The target is YML108W, an uncharacterized protein from the yeast Saccharomyces cerevisiae. Its binding site spans a short helix, the loops on either side of it and part of a beta sheet. The binder is a nanobody, a single antibody domain whose framework supports three variable loops, CDR1, CDR2 and CDR3.

Target sequence: SKSNTYRMLVLLEDDTKINKEDEKFLKGKPGKMHEFVDELILPFNVDELDELNTWFDKFDAEICIPNEGHIKYEISSDGLIVLMLDKEIEEVVEKVKKFVEENN

Starting nanobody: QVQLVESGGALVQPGGSLRLSCAASGFTFDTLVSSWYRQAPGKEREWVAAIDADDGETSYEDSVKGRFTISRDDARNTVYLQMNSLKPEDTAVYYCARLFEFGDILFYYWGQGTQVTVSS

Here is the predicted structure of the unmutated complex.
Amino acid sequence: SKSNTYRMLVLLEDDTKINKEDEKFLKGKPGKMHEFVDELILPFNVDELDELNTWFDKFDAEICIPNEGHIKYEISSDGLIVLMLDKEIEEVVEKVKKFVEENN
Amino acid sequence: QVQLVESGGALVQPGGSLRLSCAASGFTFDTLVSSWYRQAPGKEREWVAAIDADDGETSYEDSVKGRFTISRDDARNTVYLQMNSLKPEDTAVYYCARLFEFGDILFYYWGQGTQVTVSS
């Protein structure tokens, strides 16, 4: 990212919108398909480690742990977080958005 | 910020031509496939065309073959849909989509859509 601020991409498992003709271009890749839902701006910069740790401790406790096994995230080296939600917890998308808004 | 920005939709007469554009910007993700879809009023969104990001292989829905051409400009990170010999049944909102890869993660990103209306 060219931004100093951390950003979260919210992805939801969903393969229902992909045409089977597009599937031939996947060349057998085994991963689950997701759809981009939103990009959320987080309230800390890439160099604010204490803010990062505090924010994620709370996020883990309130969002990730209650949905363990159905939600995960990966952090890239450039301040991008990719949050992946299983289809069965689709309602958690709104909880994530609310969490980010309330902890901004 | 990842964005797909569509343009080029317009009102045209039967037999006319339009060129739709879909420009991508933001974080660098590997594109696997760029696609165009369309949705006519009261109908489900349907696939129109796709282009493989690696080798440029194209594929088209039968009703648009010979009339529509998907192409790309890698330097501008832009995908195009050239639409010729337009018919009233081509009237729809046209959406571009990209299938991205980031590590093991595969995801589609959809554009906002651009309206194409073919009317006499």

Residues are numbered sequentially along each chain, not by an antibody scheme. All structures are computed, and each change in binding reflects how a structure prediction model rates that variant's interface, not a measurement.

At the start, the nanobody's CDR1, CDR2 and framework gather around Asp22 and Phe25 of the target helix, while CDR3 runs beside the target strand carrying Met33 and His34. Each candidate is made from the current lead, the best design so far, and compared with it.

The first candidate, I105R+Y108I, sharply decreases predicted affinity. In the starting CDR3, Ile105 rests on target Met84, while Tyr108 lies against target Ile18 and Met33 and hydrogen-bonds to Asp22. The mutant cannot be placed reliably on the target, so neither mutation can be blamed from its contacts.

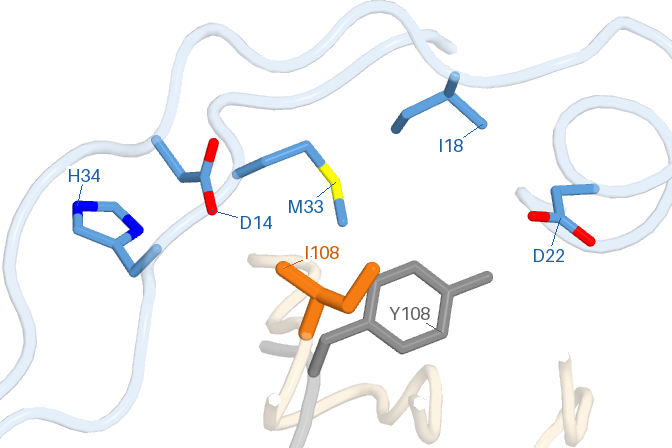
Y108I is shown near target Ile18, Asp22 and Met33, with the old side chain gray, the new one orange and target residues blue. Only one of the repeated predictions is pictured each time, with dashes for its possible hydrogen bonds; a bond that most other predictions lack is treated as absent in the text.

With L106M+Y108I, predicted affinity is about the same. In CDR3, Met106 keeps the leucine's contacts and adds target Gly31. Ile108 gives up the bond to target Asp22, but its backbone pairs with target His34 and Phe36. Since isoleucine is tolerated here, Arg105 becomes the likelier cause of the previous loss.

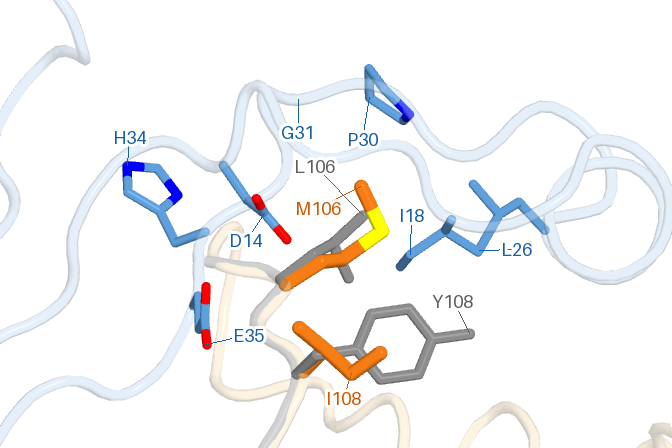
L106M+Y108I is shown with target Ile18, Leu26, Gly31, His34 and Glu35.

E57R, in CDR2, leaves predicted affinity essentially unchanged. Glu57 only grazes target Phe25, and arginine settles against the ring. Neither this closer contact nor the reversed charge brings a net benefit.

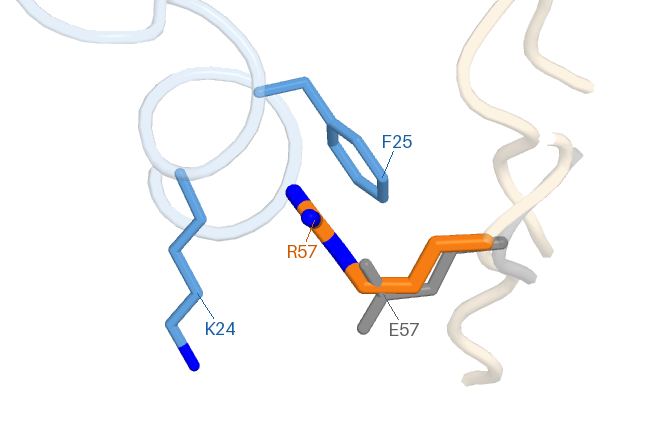
E57R appears beside target Lys24 and Phe25.

Predicted affinity also holds steady with F107Q. Glutamine at this CDR3 position lies against target Leu11 and His34, as phenylalanine does, which suggests that the spot can be filled without an aromatic ring.

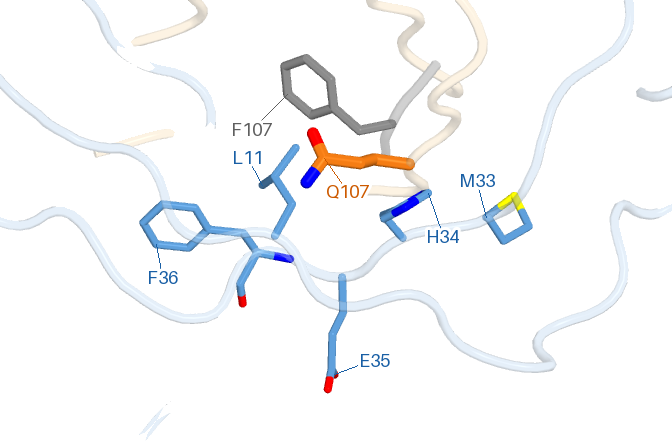
F107Q is drawn with target Leu11, His34 and Phe36.

The CDR2 pair A50Y+D52I makes little difference to predicted affinity. Ala50 touches target Phe25, whereas the larger tyrosine reaches Glu21 and hydrogen-bonds to Lys24. Ile52 stays on target Phe25 but cannot keep the aspartate's salt bridge to Lys27. The nanobody shifts, and its Ser35 and Tyr37 lose their bonds to target Asp22, so gains and losses may cancel.

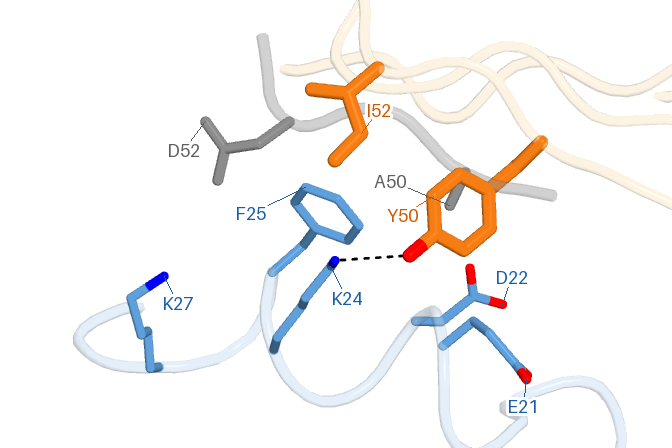
A50Y+D52I is shown near target Glu21, Lys24, Phe25 and Lys27.

For S35R+L106Y, predicted affinity stays level. In CDR1, Arg35 replaces the serine's hydrogen bond to target Asp22 with salt bridges to Glu21 and Asp22. Tyr106 spreads across target Leu26, Gly31 and Met33. These additions look attractive, but the binder moves and its framework Tyr37 lets go of target Asn19 and Asp22. The starting design remains the current lead.

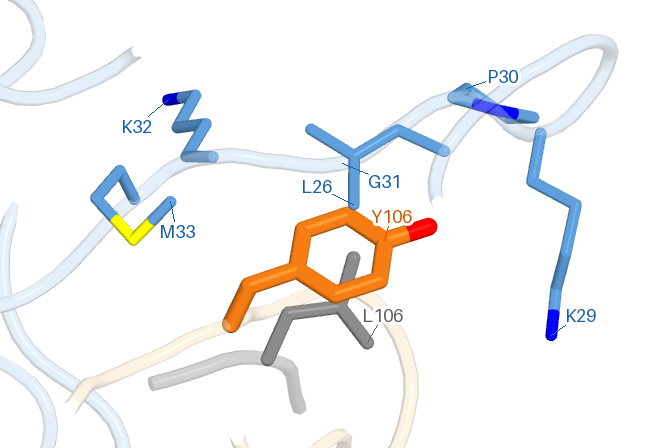
L106Y is shown among target Leu26, Gly31, Lys32 and Met33.

E101Q increases predicted affinity and becomes the current lead. In CDR3, Glu101 forms a salt bridge with Lys29 in a target loop, while glutamine instead hydrogen-bonds to the backbone of target Pro30. An amide can donate a hydrogen bond where a carboxylate cannot, and it costs less to remove from water. Either property could outweigh the lost salt bridge.

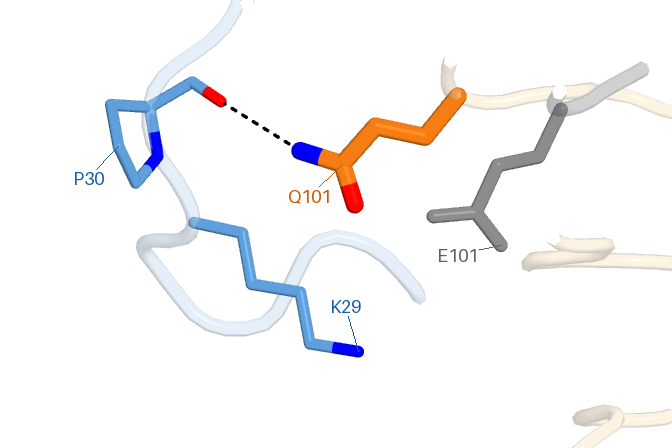
E101Q is drawn beside target Lys29 and Pro30.

E57S has no appreciable effect on predicted affinity. In the current lead, Glu57 touches target Phe25 and pairs with Lys27, and the short serine gives up nearly all of that. The bond from binder Gln101 to target Pro30 also disappears, so that bond alone probably does not explain the previous gain.

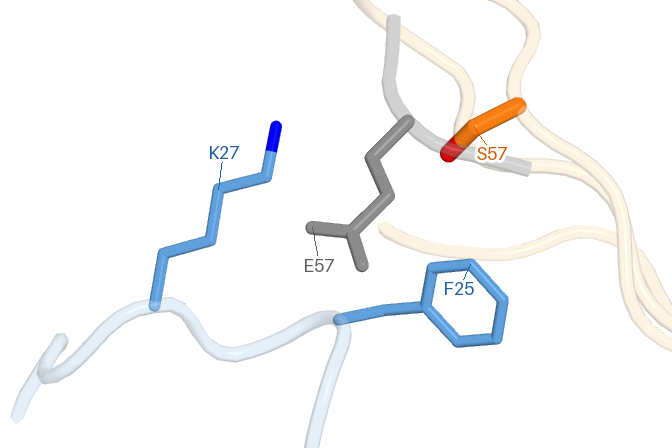
E57S is shown with target Phe25 and Lys27.

Predicted affinity decreases with S35R+S59W. Arg35 again forms salt bridges to target Glu21 and Asp22. In CDR2, Trp59 leans on target Glu21, replacing the serine's contacts with Lys24 and Phe25. The nanobody shifts, and its Val33 loses target Phe25 too. Two large side chains may be more than this face of the helix accommodates, though their separate effects are unknown.

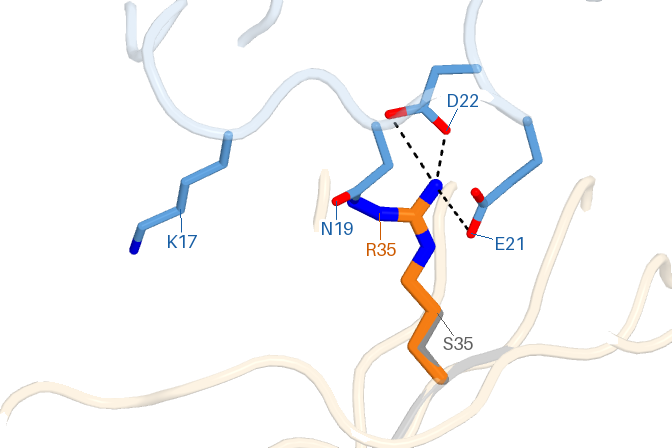
S35R is shown near target Asn19, Glu21 and Asp22, with the old binder laid onto the new pose.

F102H leaves predicted affinity about where it is. Phe102, in CDR3, lies against Glu74 and Val82 on the target sheet. Histidine keeps the Val82 contact and exchanges packing against Glu74 for a hydrogen bond to it, apparently an even trade.

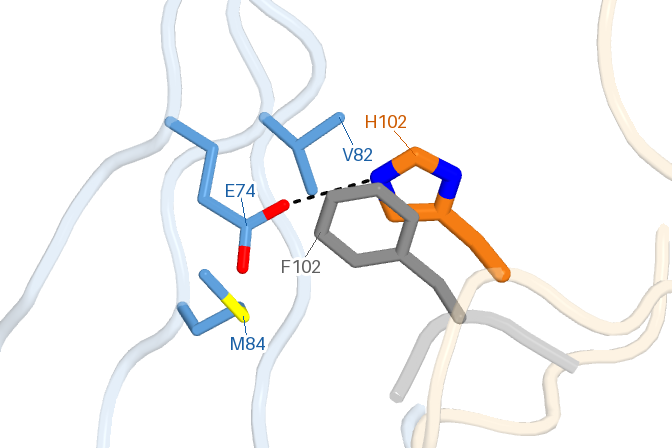
F102H appears with target Glu74, Val82 and Met84.

On its own, L106Y produces no real change in predicted affinity. Leu106 already touches target Leu26, Gly31 and Met33. Tyrosine extends to target Lys29 and Pro30 and hydrogen-bonds to their backbone, but binder Glu57 and Ser59 come away from target Phe25. A richer local network need not improve the whole interface.

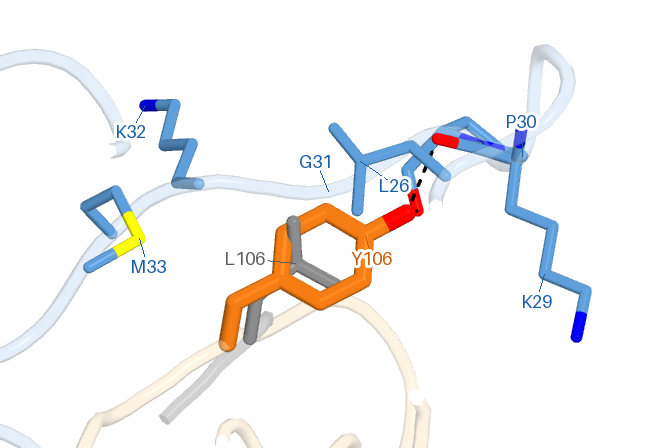
L106Y is drawn with target Leu26, Lys29, Pro30 and Met33.

With F102Y, predicted affinity increases, and the mutation joins E101Q in the current lead. Tyrosine preserves the phenylalanine's packing against target Glu74 and Val82 and adds a hydrogen bond to Glu74. Histidine makes such a bond without a gain, so the benefit seems to come from combining a full-sized ring with a donor suited to the carboxylate.

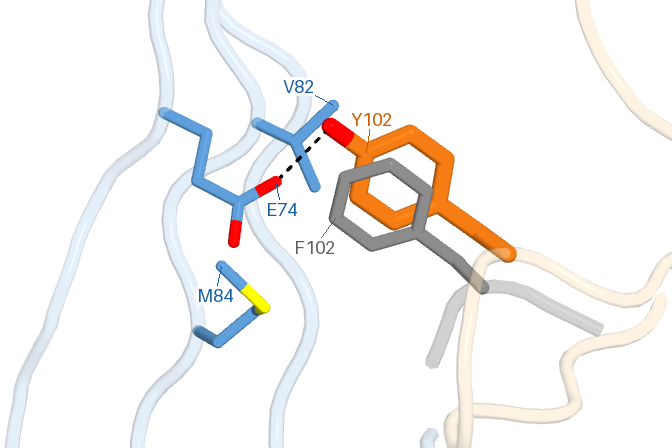
F102Y is shown against target Glu74, Val82 and Met84.

Predicted affinity hardly moves with L106G. Glycine loses the leucine's packing against target Leu26, Gly31 and Met33 but keeps the backbone pairing with His34. The binder shifts, and its Leu32 picks up target Phe25, Leu26 and Lys27. The backbone bonds and this rearrangement may together make up for the missing side chain.

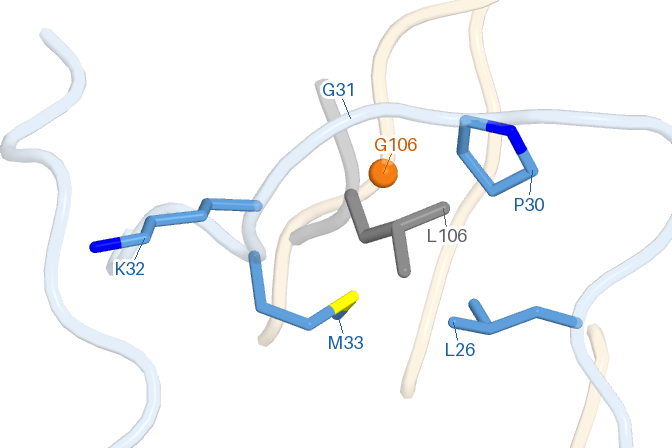
L106G appears near target Leu26, Gly31 and Met33.

I105E decreases predicted affinity. Like isoleucine, glutamate touches target His34 and Met84, and it even adds a hydrogen bond to His34 and a salt bridge to target Lys72. The contacts alone do not explain the loss. One plausible reason is the cost of partly burying a charge beside a methionine, which would also fit the earlier candidate containing Arg105.

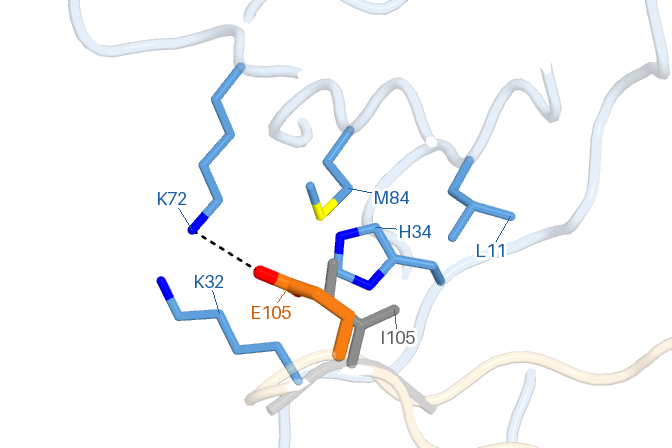
I105E is drawn with target His34, Lys72 and Met84.

The candidate L99F+L106K increases predicted affinity, and both mutations enter the current lead. In CDR3, Leu99 touches only target Met33, whereas phenylalanine reaches Ile18, Asp22, Leu26 and Met33, spanning the helix and the strand. Lys106 keeps the backbone pairing with target Lys32 and His34 and hydrogen-bonds to the backbone of Lys29 and Gly31. This candidate alone cannot divide the credit.

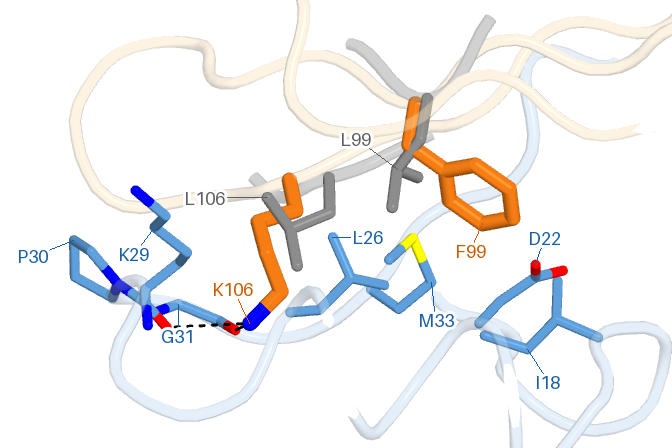
L99F+L106K is shown among target Ile18, Asp22, Leu26, Lys29, Gly31 and Met33.

With F99L, predicted affinity decreases steeply. Leucine still touches target Leu26 and Met33 but no longer reaches Ile18 or Asp22, and binder Leu32 and Val33 lose their hold on target Leu26. Because Lys106 stays in place, this reversal isolates Phe99 as important in this background. Its broad ring probably fills a space that leucine leaves partly empty.

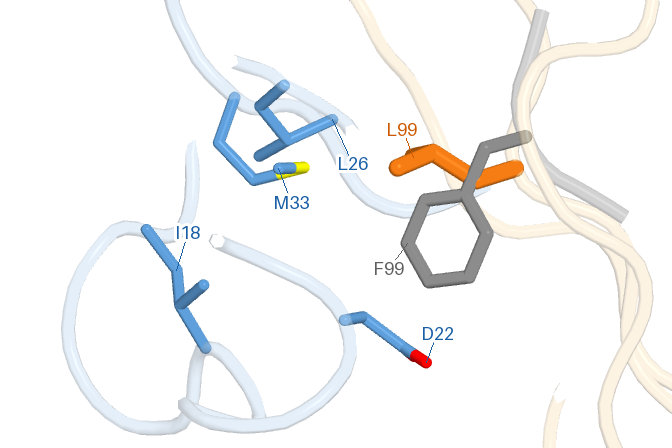
F99L is shown with target Ile18, Asp22, Leu26 and Met33.

D104L, in CDR3, leaves predicted affinity much the same. Asp104 only brushes target Pro30, Gly31, Lys32 and Lys72, and leucine likewise just skims the first three. A hydrophobic side chain presumably has little to offer when so little of it meets the target.

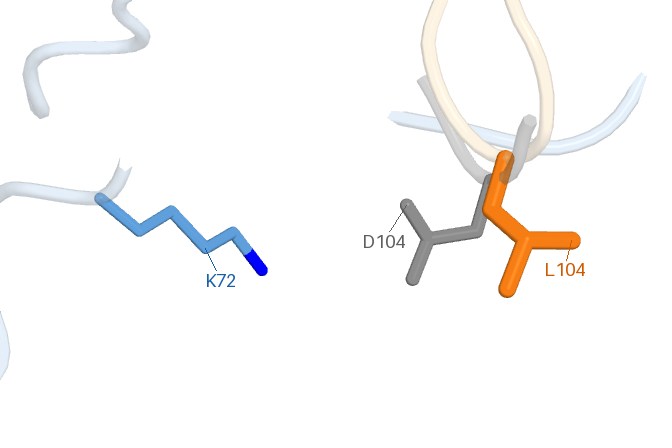
D104L is drawn near target Lys72.

At the same position, D104M decreases predicted affinity. Methionine makes real contact with target Pro30, but binder Gln101 loses its hydrogen bond to that residue, and Tyr102 loses both its bond and its packing with target Glu74. Leucine spares both hydrogen bonds, so the cost may lie in disturbing these neighbors rather than in removing the charge.

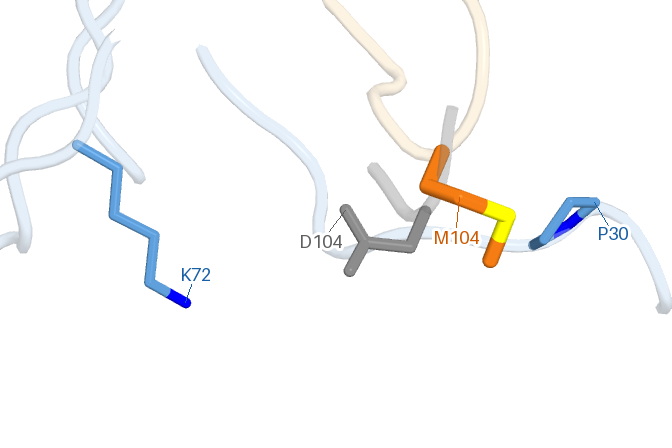
D104M appears with target Pro30 and Lys72.

Predicted affinity decreases with K106V. Valine touches target Lys29 and Met33 and still pairs with the His34 backbone, but it lacks the lysine's bonds to Lys29, Gly31 and Lys32. Binder Gln101 also loses target Pro30, and binder Asp54 loses a salt bridge to target Lys29. Since even glycine is tolerated in an earlier lead, lysine may matter mainly alongside Phe99, or valine's branching close to the backbone may fit poorly.

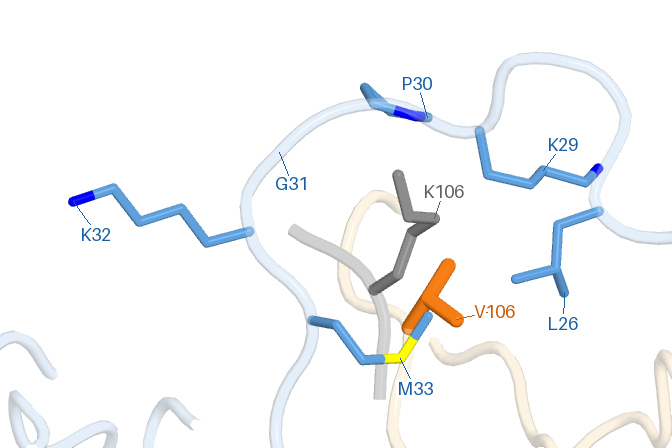
K106V is shown with target Lys29, Pro30, Gly31, Lys32 and Met33.

The best design overall carries L99F+E101Q+F102Y+L106K, all in CDR3. Its predicted affinity is far higher than that of the start, and its interface is modelled with confidence.

Final nanobody: QVQLVESGGALVQPGGSLRLSCAASGFTFDTLVSSWYRQAPGKEREWVAAIDADDGETSYEDSVKGRFTISRDDARNTVYLQMNSLKPEDTAVYYCARFFQYGDIKFYYWGQGTQVTVSS

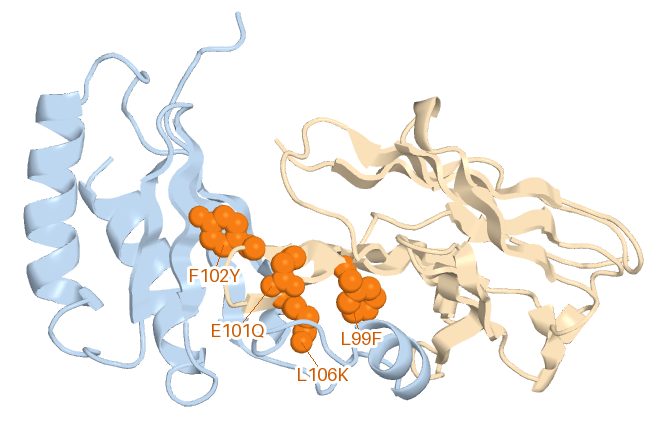
The whole final complex is shown with the target pale blue, the binder pale orange and the side chains that differ from the start as orange spheres.

Against this target, the predictions favor a CDR3 that pairs its backbone, at positions 106 and 108, with the target stretch from Lys32 to Phe36, and that places aromatic rings nearby. Phenylalanine at binder position 99 has the strongest support, lying among target Ile18, Leu26 and Met33. Position 102 does best with tyrosine, which covers target Val82 while bonding to Glu74. Neutral glutamine is preferred to glutamate at 101, and hydrophobic isoleucine suits 105, against target Met84. Position 106 accepts varied side chains, although lysine is favored over valine once Phe99 is present.

Along the target helix, the favored design keeps binder Ser35, Tyr37 and Trp47 bonded to target Asp22, with the compact Val33, Ala50 and Ser59 around target Phe25. Binder positions 57 and 107 tolerate the substitutions tried. The predictions argue against a charge at 105, leucine in place of Phe99, methionine at 104, and bulky residues at 35 and 59 together. They also give little reason to pursue salt bridges for their own sake, since several candidates add one with no increase in predicted affinity.